# An antibody Fv against an AbrB/MazE/SpoVT family protein

Our target was an AbrB/MazE/SpoVT family DNA-binding domain-containing protein from Methanosarcinales.

Here is its sequence: MVDNEVKDFINREDRDFRVCTSCSGPVLVPLDMARAKPSDIEIKVGDNTLFVSIVMARYTRRIHKSMLDQYMWLLENGQGCELD

And here is the starting Fv, numbered sequentially along each chain: VH: EVQLQESGPSLVKPSQTLSLTCSVTGDSITSKHVSWIRKFPGNKLEYMGYITKSGDTFYHPSLKSRISITRDTSKNQYYLQLNSVTTEDTATYYCARGSMLYWGQGTSVTVSS VL: DIVLTQSPATLSVTPGDSVSLSCRASQSLDFLLHWYQQKSHESPRLLIKYIKIRMSGIPSRFSGSGSGTDFTLSINSVETEDFGMYFCQQRLSDFVTFGGGTKLEIK

The predicted pose of the binder on its target:
């Protein structure tokens, strides 16, 4: 369900993350960029929690490394629009 | 605002055990992993090992025969033991929390007879 | 172990100069390369994470670049407070490693 690169990243950051939607599609972000919602699916990753918006969970079965790559792009270029 | 403070002896004799404490304070409600790092007199940094939130330990292979990292979660304290020290273990010792975002001030340790 | 080789070991400059510090890795790091600054009598401070993302409060004269095995920290117009040690760090492996450091000093 979750790519190993994403699991390793979350554990090395020692933080909780959320998968949600950006202008450019799915993105993995820390909770200070997109707060978790009560409806989110929770996935335990080592000592941390990955929150997945219920919308994203309905459209994808896998949390891909590309969502992490999108986070890096977002950090470099800034948020041009709202995150879901 | 997480704060870390290393403490322990500033002078240790060769062959003895170096024991250091890292005290963690802050308003966070979650624990994170804690790492120990040392800086030698040549400004070289060495990652020594870490302890996870669940208490699992991971030591750098070069130190694993001499190092022990432990904790007391009720006191929010982490401990480093380094056995059989030599003058080569003279360094400033740091603890760091999370992905090494928060570092303590460091404590200087000299190993000398 | 992933080896990080920093060059030059020492960089002597006058305030106002622009400089580049090199870090080379023994294997590809993807984006897991970070830069720390340590001034005299201070603890290391994270400057740049993930190759090029400045931490909050870090002046824009600091920038990071590179990919794969070759990485660069650039300081545009060095200021007097910038003198000190600079370390690269990899977090790809279970055992974090640091480069040997570059000392930025006044000429």
């Amino acid at each position: 369900m979750v790519d190993n690169e994403v699991k390793d990243f979350i554990n090395r950051e020692d933080r909780d993350f959320r998968v949600c939607t950006s202008c450019s599609g799915p993105v993995l972000v820390p909770l200070d960029m997109a707060r978790a919602k009560p409806s989110d699916i929770e996935i335990k990753v080592g000592d941390n929690t990955l929150f997945v918006s219920i919308v994203m969970a309905r459209y994808t079965r896998r949390i891909h490394k590309s969502m992490l790559d999108q986070y890096m792009w977002l950090l470099e270029n800034g948020q041009g629009c709202e995150l879901d | 605002e997480v704060q870390l403070q290393e403490s322990g002896p500033s002078l240790v004799k060769p062959s003895q055990t170096l024991s250091l404490t890292c005290s963690v304070t802050g308003d966070s409600i979650t624990s994170k992993h804690v790492s120990w790092i040392r800086k030698f007199p040549g400004n070289k940094l060495e990652y020594m090992g870490y302890i996870t939130k669940s208490g699992d330990t991971f030591y750098h292979p070069s130190l694993k025969s001499r190092i022990s990292i432990t904790r007391d979660t009720s006191k929010n304290q982490y401990y480093l033991q380094l056995n059989s020290v030599t003058t080569e273990d003279t360094a400033t010792y740091y603890c760091a929390r999370g992905s090494m975002l928060y570092w303590g001030q460091g404590t200087s340790v000299t190993v000398s007879s | 172990d992933i080896v990080l080789t920093q060059s030059p070991a020492t960089l002597s400059v006058t305030p106002g100069d622009s400089v580049s510090l090199s870090c080379r890795a023994s294997q590809s790091l993807d984006f897991l390369l970070h830069w720390y600054q340590q001034k005299s009598h201070e603890s290391p401070r994270l400057l740049i994470k993930y190759i090029k993302i400045r931490m909050s409060g870090i002046p824009s004269r600091f920038s990071g670049s590179g990919s794969g095995t070759d990485f660069t920290l650039s300081i545009n117009s060095v200021e007097t407070e910038d003198f000190g040690m600079y370390f690269c760090q990899q977090r790809l492996s279970d055992f974090v490693t640091f480069g040997g450091g570059t000392k930025l000093e006044i000429k």

Every structure and effect I'll describe came from a computer model of the interface, and none was measured.

## The loops around the target's Asp47 and Arg12 to Asp14

The first mutant, H:Thr52→Ser + L:Ser93→Thr, was predicted to bind more tightly than the starting design. (H: and L: mark the binder's heavy and light chains, and target residues have no prefix.) The start had no reliable placement on the target. Now H:Ser52 hydrogen-bonded to Asp47, as a small hydroxyl readily does with a carboxylate, and L:Thr93 grazed Arg12. We can't credit either alone, and both were carried into the reference, my word for the best design so far.

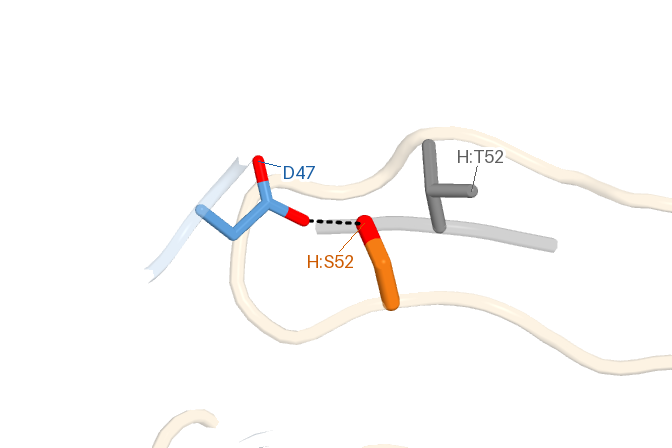
H:Thr52→Ser beside Asp47, with the old side chain gray, the new one orange and the target blue. Throughout, dashed lines are the polar contacts of just the one model drawn; only those that persist from model to model count as bonds in the text.

H:Ser99→Ala + L:Leu32→Ile yielded a binder expected to grip far less firmly than the reference. H:Ser99 had rested against Glu13 and hydrogen-bonded to its backbone, while L:Leu32 had no steady partner. The mutant could not be placed with confidence, and either mutation might have been responsible.

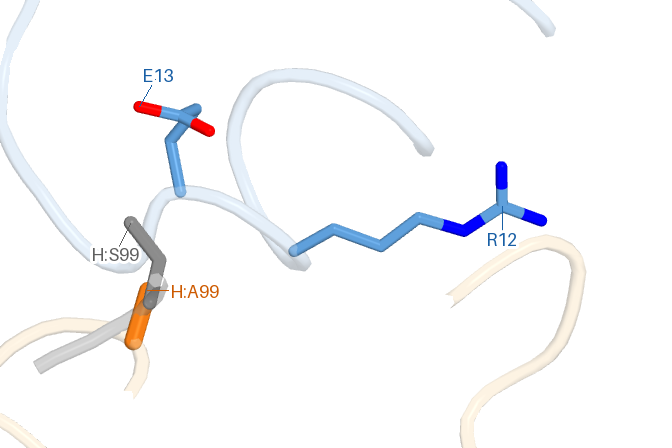
H:Ser99→Ala near the target's Arg12 and Glu13.

After H:Lys32→Trp, the modelled interface was less stable. The lysine had only brushed Asp14, yet with tryptophan the binding position became uncertain. Perhaps the bulky ring was awkward in this version of the loop, but so faint a contact explains little.

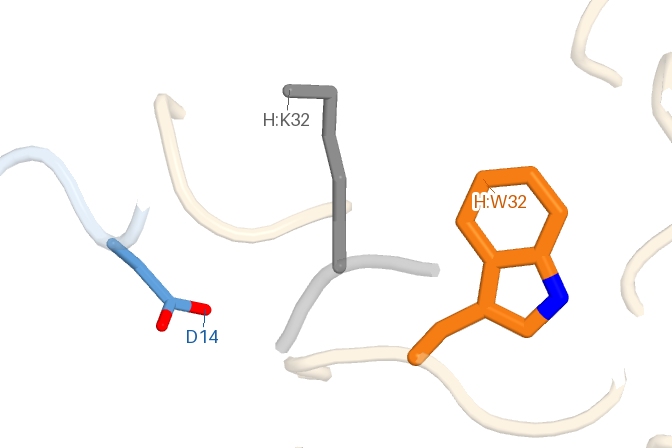
H:Lys32→Trp laid onto the reference's pose, beside the target's Asp14.

Bearing L:Leu92→Ile, the binder was computed to bind far less strongly. The leucine had hydrogen-bonded to Arg12 through its own backbone, and the mutant gave no dependable complex. Isoleucine branches closer to the main chain, so it may have disturbed the geometry of that bond.

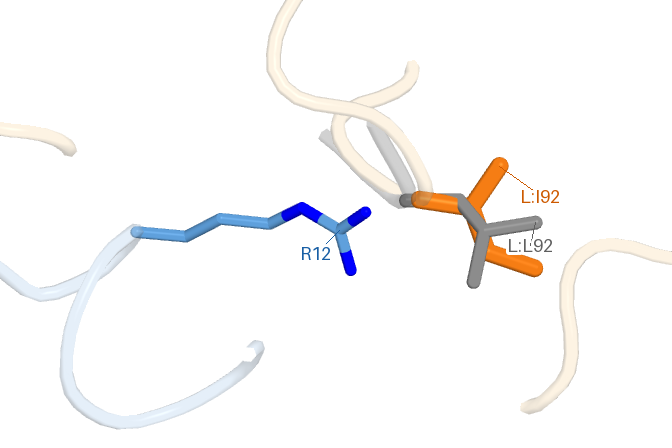
L:Leu92→Ile next to the target's Arg12.

## CDR-H3 and the light chain's contacts with the target's helices

The H:Met100→Glu + L:Lys52→Leu mutant was predicted to bind far less tightly than the reference. H:Met100 had just reached Glu13, and L:Lys52 had lain against Glu76 in a salt bridge. No convincing arrangement remained. Adding an acid near one glutamate and removing the partner of another could each have hurt.

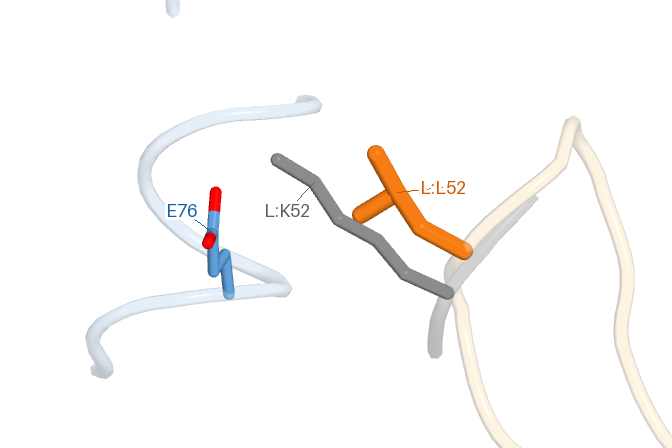
L:Lys52→Leu overlaid on the reference's pose, with the target's Glu76.

H:Ser99→Trp + L:Tyr50→Arg gave a far weaker modelled grip. Both original residues had hydrogen-bonded to Glu13, and the tyrosine had nestled against Phe9, Met72 and Leu75. The mutant found no trustworthy placement. A charged arginine probably suited that greasy patch poorly, though the tryptophan may also have crowded CDR-H3.

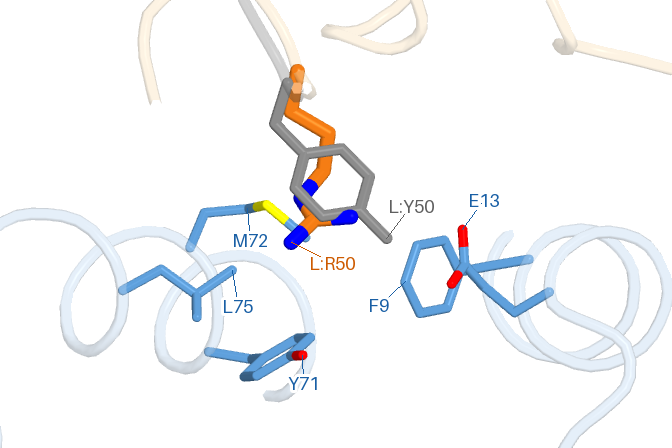
L:Tyr50→Arg laid onto the reference's pose, among the target's Phe9, Glu13, Tyr71, Met72 and Leu75.

After L:Met55→Glu, the computed interface was about as stable as before. Neither side chain kept steady contact with the target, which may be why the new charge mattered so little. The mutation was not kept.

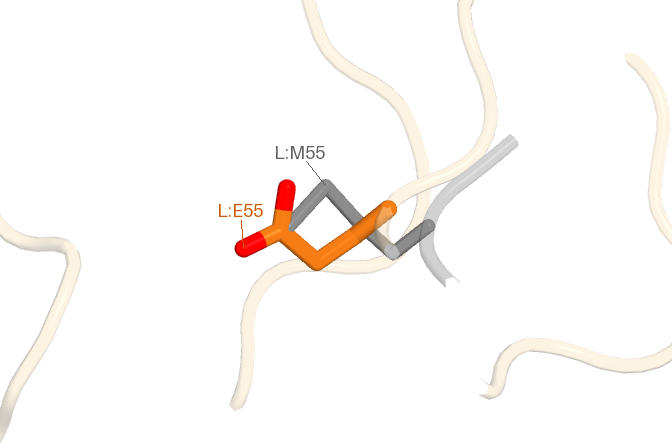
L:Met55→Glu, with no target residue near enough to draw.

With H:Ser99→Ala + L:Lys52→Leu, the binder was expected to bind far less strongly. It gave up the hydroxyl at Glu13's backbone and the charge paired with Glu76, and its position on the target was unresolved. We've met both mutations before, but always in pairs, so their separate costs remained unknown.

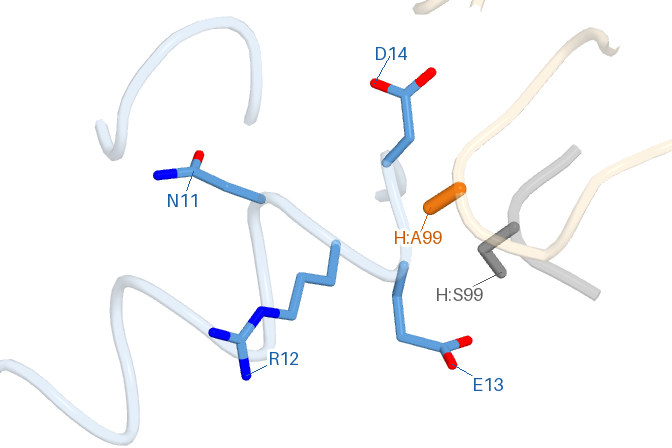
H:Ser99→Ala alongside the target's Asn11, Arg12, Glu13 and Asp14.

The L:Asp30→Asn + L:Thr93→Ile mutant bound, by prediction, far less tightly than the reference. L:Asp30 had formed a salt bridge with Lys65, whereas L:Thr93 had only skimmed Arg12. No credible complex emerged. Neutralizing the aspartate is a plausible cause, but the isoleucine could share the blame.

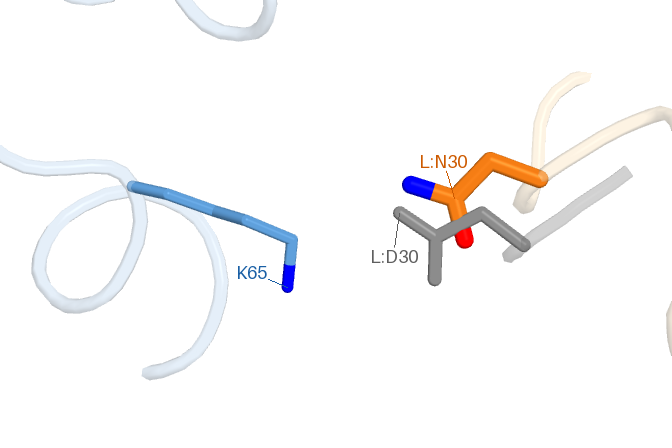
L:Asp30→Asn opposite the target's Lys65.

## CDR-H1 and the target's Asp14

H:His33→Arg + H:Ser99→Pro yielded a binder predicted to grip far more firmly, and it became the reference. The histidine had leaned on Asp14 and hydrogen-bonded to it. The longer, positively charged arginine kept the packing, formed a salt bridge with Asp14 and hydrogen-bonded to Asn11's backbone. Proline lost the serine's hydrogen bond, evidently dispensable here, but sat against both Glu13 and Asp14 and may have stiffened CDR-H3. The gain belonged to the pair.

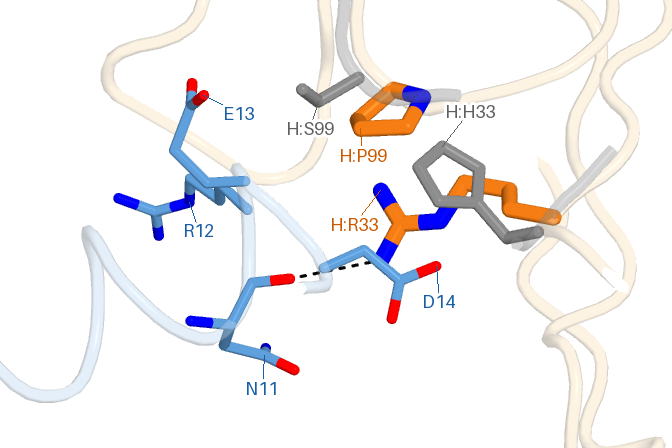
H:His33→Arg + H:Ser99→Pro with the target's Asn11, Arg12, Glu13 and Asp14.

The modelled interface after H:Lys32→Trp + H:Val34→Gly was about as stable as that of the new reference. Neither original residue had a lasting contact there. The tryptophan settled against Asp14 and Arg15, the glycine gained no partner, and L:Arg91 lost its hydrogen bond to Arg12's backbone. Gains and losses may have cancelled. Notice that tryptophan was tolerated this time, perhaps because its neighbours had changed. Neither mutation went forward.

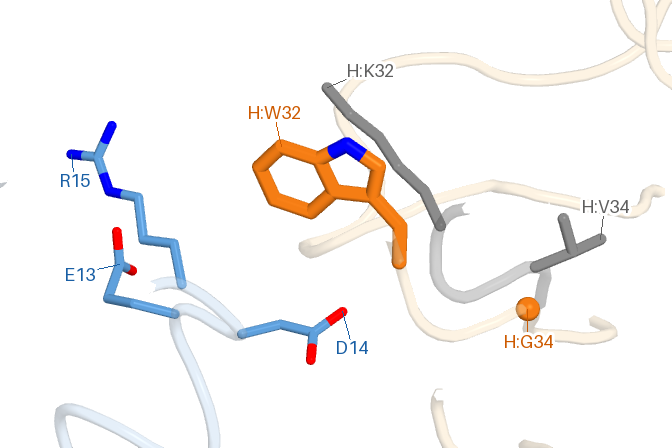
H:Lys32→Trp + H:Val34→Gly near the target's Glu13, Asp14 and Arg15.

Bearing H:Arg33→Ile, the binder was computed to bind far less strongly. Isoleucine still touched Asp14 and offered it a backbone hydrogen bond, but the salt bridge and the bond to Asn11 were gone. This single mutation showed that the arginine mattered, possibly because a long, polar side chain suited this acidic stretch better than a branched, greasy one.

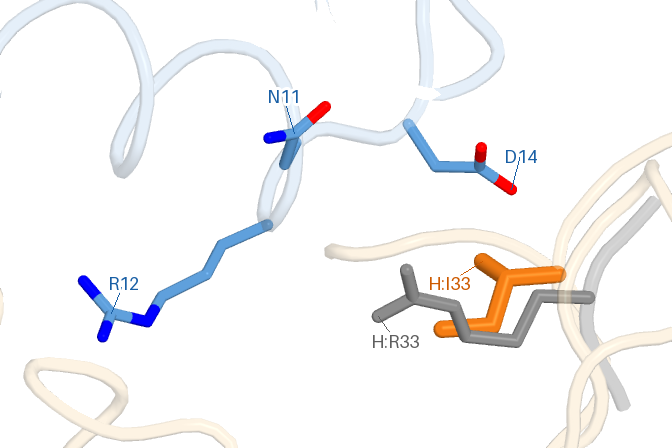
H:Arg33→Ile beside the target's Asn11, Arg12 and Asp14.

## The polar edges of the hydrophobic patch

The L:Asp30→Phe + L:Tyr50→Phe mutant was expected to bind less tightly than the reference. L:Phe30 removed a close approach of like charges at Asp69, but traded the Lys65 salt bridge for glancing contact with Leu68 and Asp69. L:Phe50 stayed against Phe9, Met72 and Leu75, yet had no hydroxyl for Glu13. Since that packing survived, I'd infer that one or both polar links had been contributing.

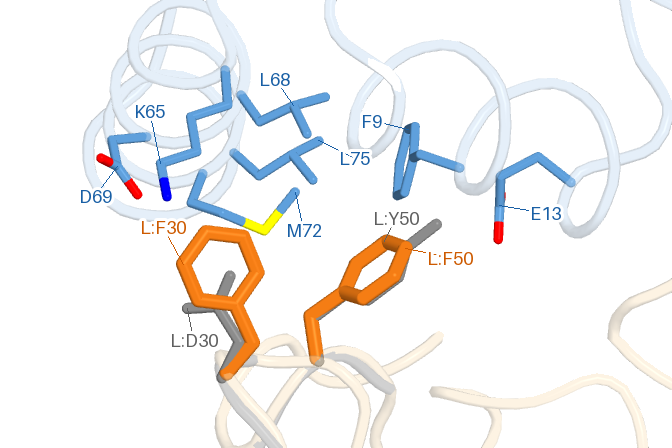
L:Asp30→Phe + L:Tyr50→Phe among the target's Phe9, Glu13, Lys65, Leu68, Asp69, Met72 and Leu75.

## The base of CDR-H3 and neighbouring CDR-H1

H:Leu101→Glu gave a firmer predicted grip and became the reference. Neither residue held a steady contact with the target, and the changes appeared elsewhere. H:Lys32 gained a hydrogen bond to Asp14's backbone, H:Arg33 and H:Lys53 lost their salt bridges to Asp14, and L:Leu32 came away from Phe9. The loops may have shifted, but these contacts don't explain the improvement. They do suggest that the value of H:Arg33 went beyond its salt bridge.

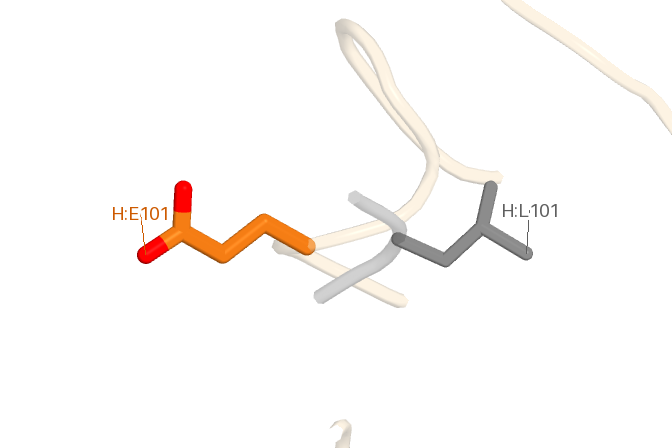
H:Leu101→Glu, with no target residue close enough to show.

After H:Lys32→Asn, the computed interface was far less stable. The lysine's hydrogen bond to Asp14's backbone gave way to a faint touch, and H:Pro99 no longer rested on Glu13. The shorter, neutral asparagine may have been unable to hold this arrangement of the loops.

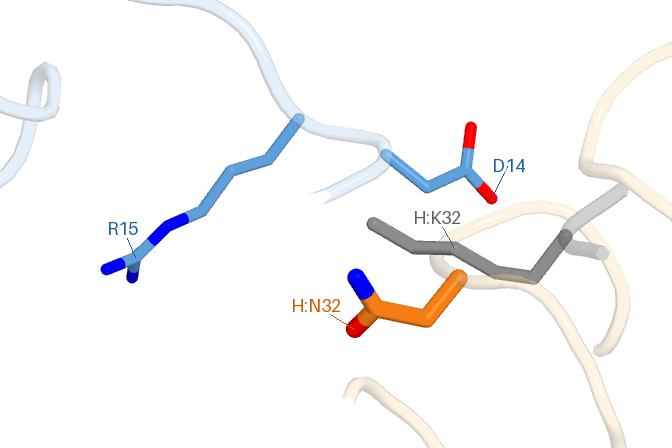
H:Lys32→Asn next to the target's Asp14 and Arg15.

## The interface as a whole

The best design carried H:His33→Arg + H:Thr52→Ser + H:Ser99→Pro + H:Leu101→Glu + L:Ser93→Thr. It had a confidently modelled interface and was predicted to bind far better than the start.

Here is its sequence: VH: EVQLQESGPSLVKPSQTLSLTCSVTGDSITSKRVSWIRKFPGNKLEYMGYISKSGDTFYHPSLKSRISITRDTSKNQYYLQLNSVTTEDTATYYCARGPMEYWGQGTSVTVSS VL: DIVLTQSPATLSVTPGDSVSLSCRASQSLDFLLHWYQQKSHESPRLLIKYIKIRMSGIPSRFSGSGSGTDFTLSINSVETEDFGMYFCQQRLTDFVTFGGGTKLEIK

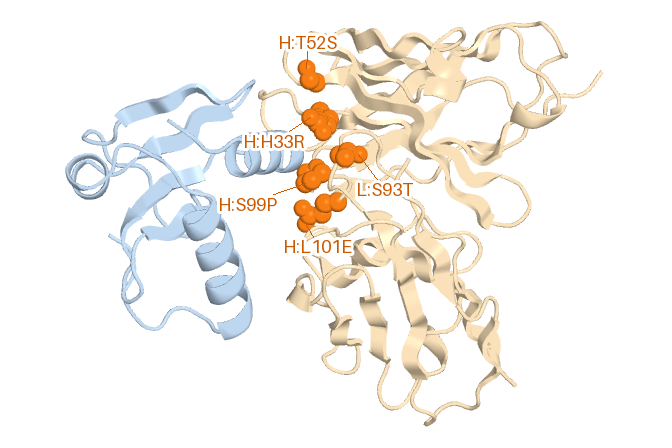
The final complex, with the target pale blue, the binder pale orange and the side chains that differ from the start as orange spheres.

So what did this target want? On the heavy chain, the predictions favored long, basic side chains at H:Lys32 and H:Arg33 beside Asp14, and a compact H:Pro99 against Glu13. They also preferred glutamate to leucine at H:101, away from direct contact. Polar H:Ser52, H:Lys53 and H:Ser54 hydrogen-bonded to Asp47, with the lysine also reaching Asn48, though none of these was tested alone.

On the light chain, the favored design laid aromatic L:Phe31 and L:Tyr50, along with L:Ile53, over the patch of Phe9, Leu68, Met72 and Leu75, keeping the tyrosine's hydroxyl for Glu13. Opposite charges met around it: L:Asp30 with Lys65, L:Lys52 with Glu76, and L:Asp94 with Arg12, which also took a backbone hydrogen bond from L:Leu92.

The clearest things to avoid were isoleucine at H:33 or L:92 and asparagine at H:32, where tryptophan was at best neutral. Paired mutations that removed the charge at L:30 or L:52, or the tyrosine at L:50, also lowered predicted binding. In short, the predictions favored covering the hydrophobic patch with rings while keeping the polar partners around its edge.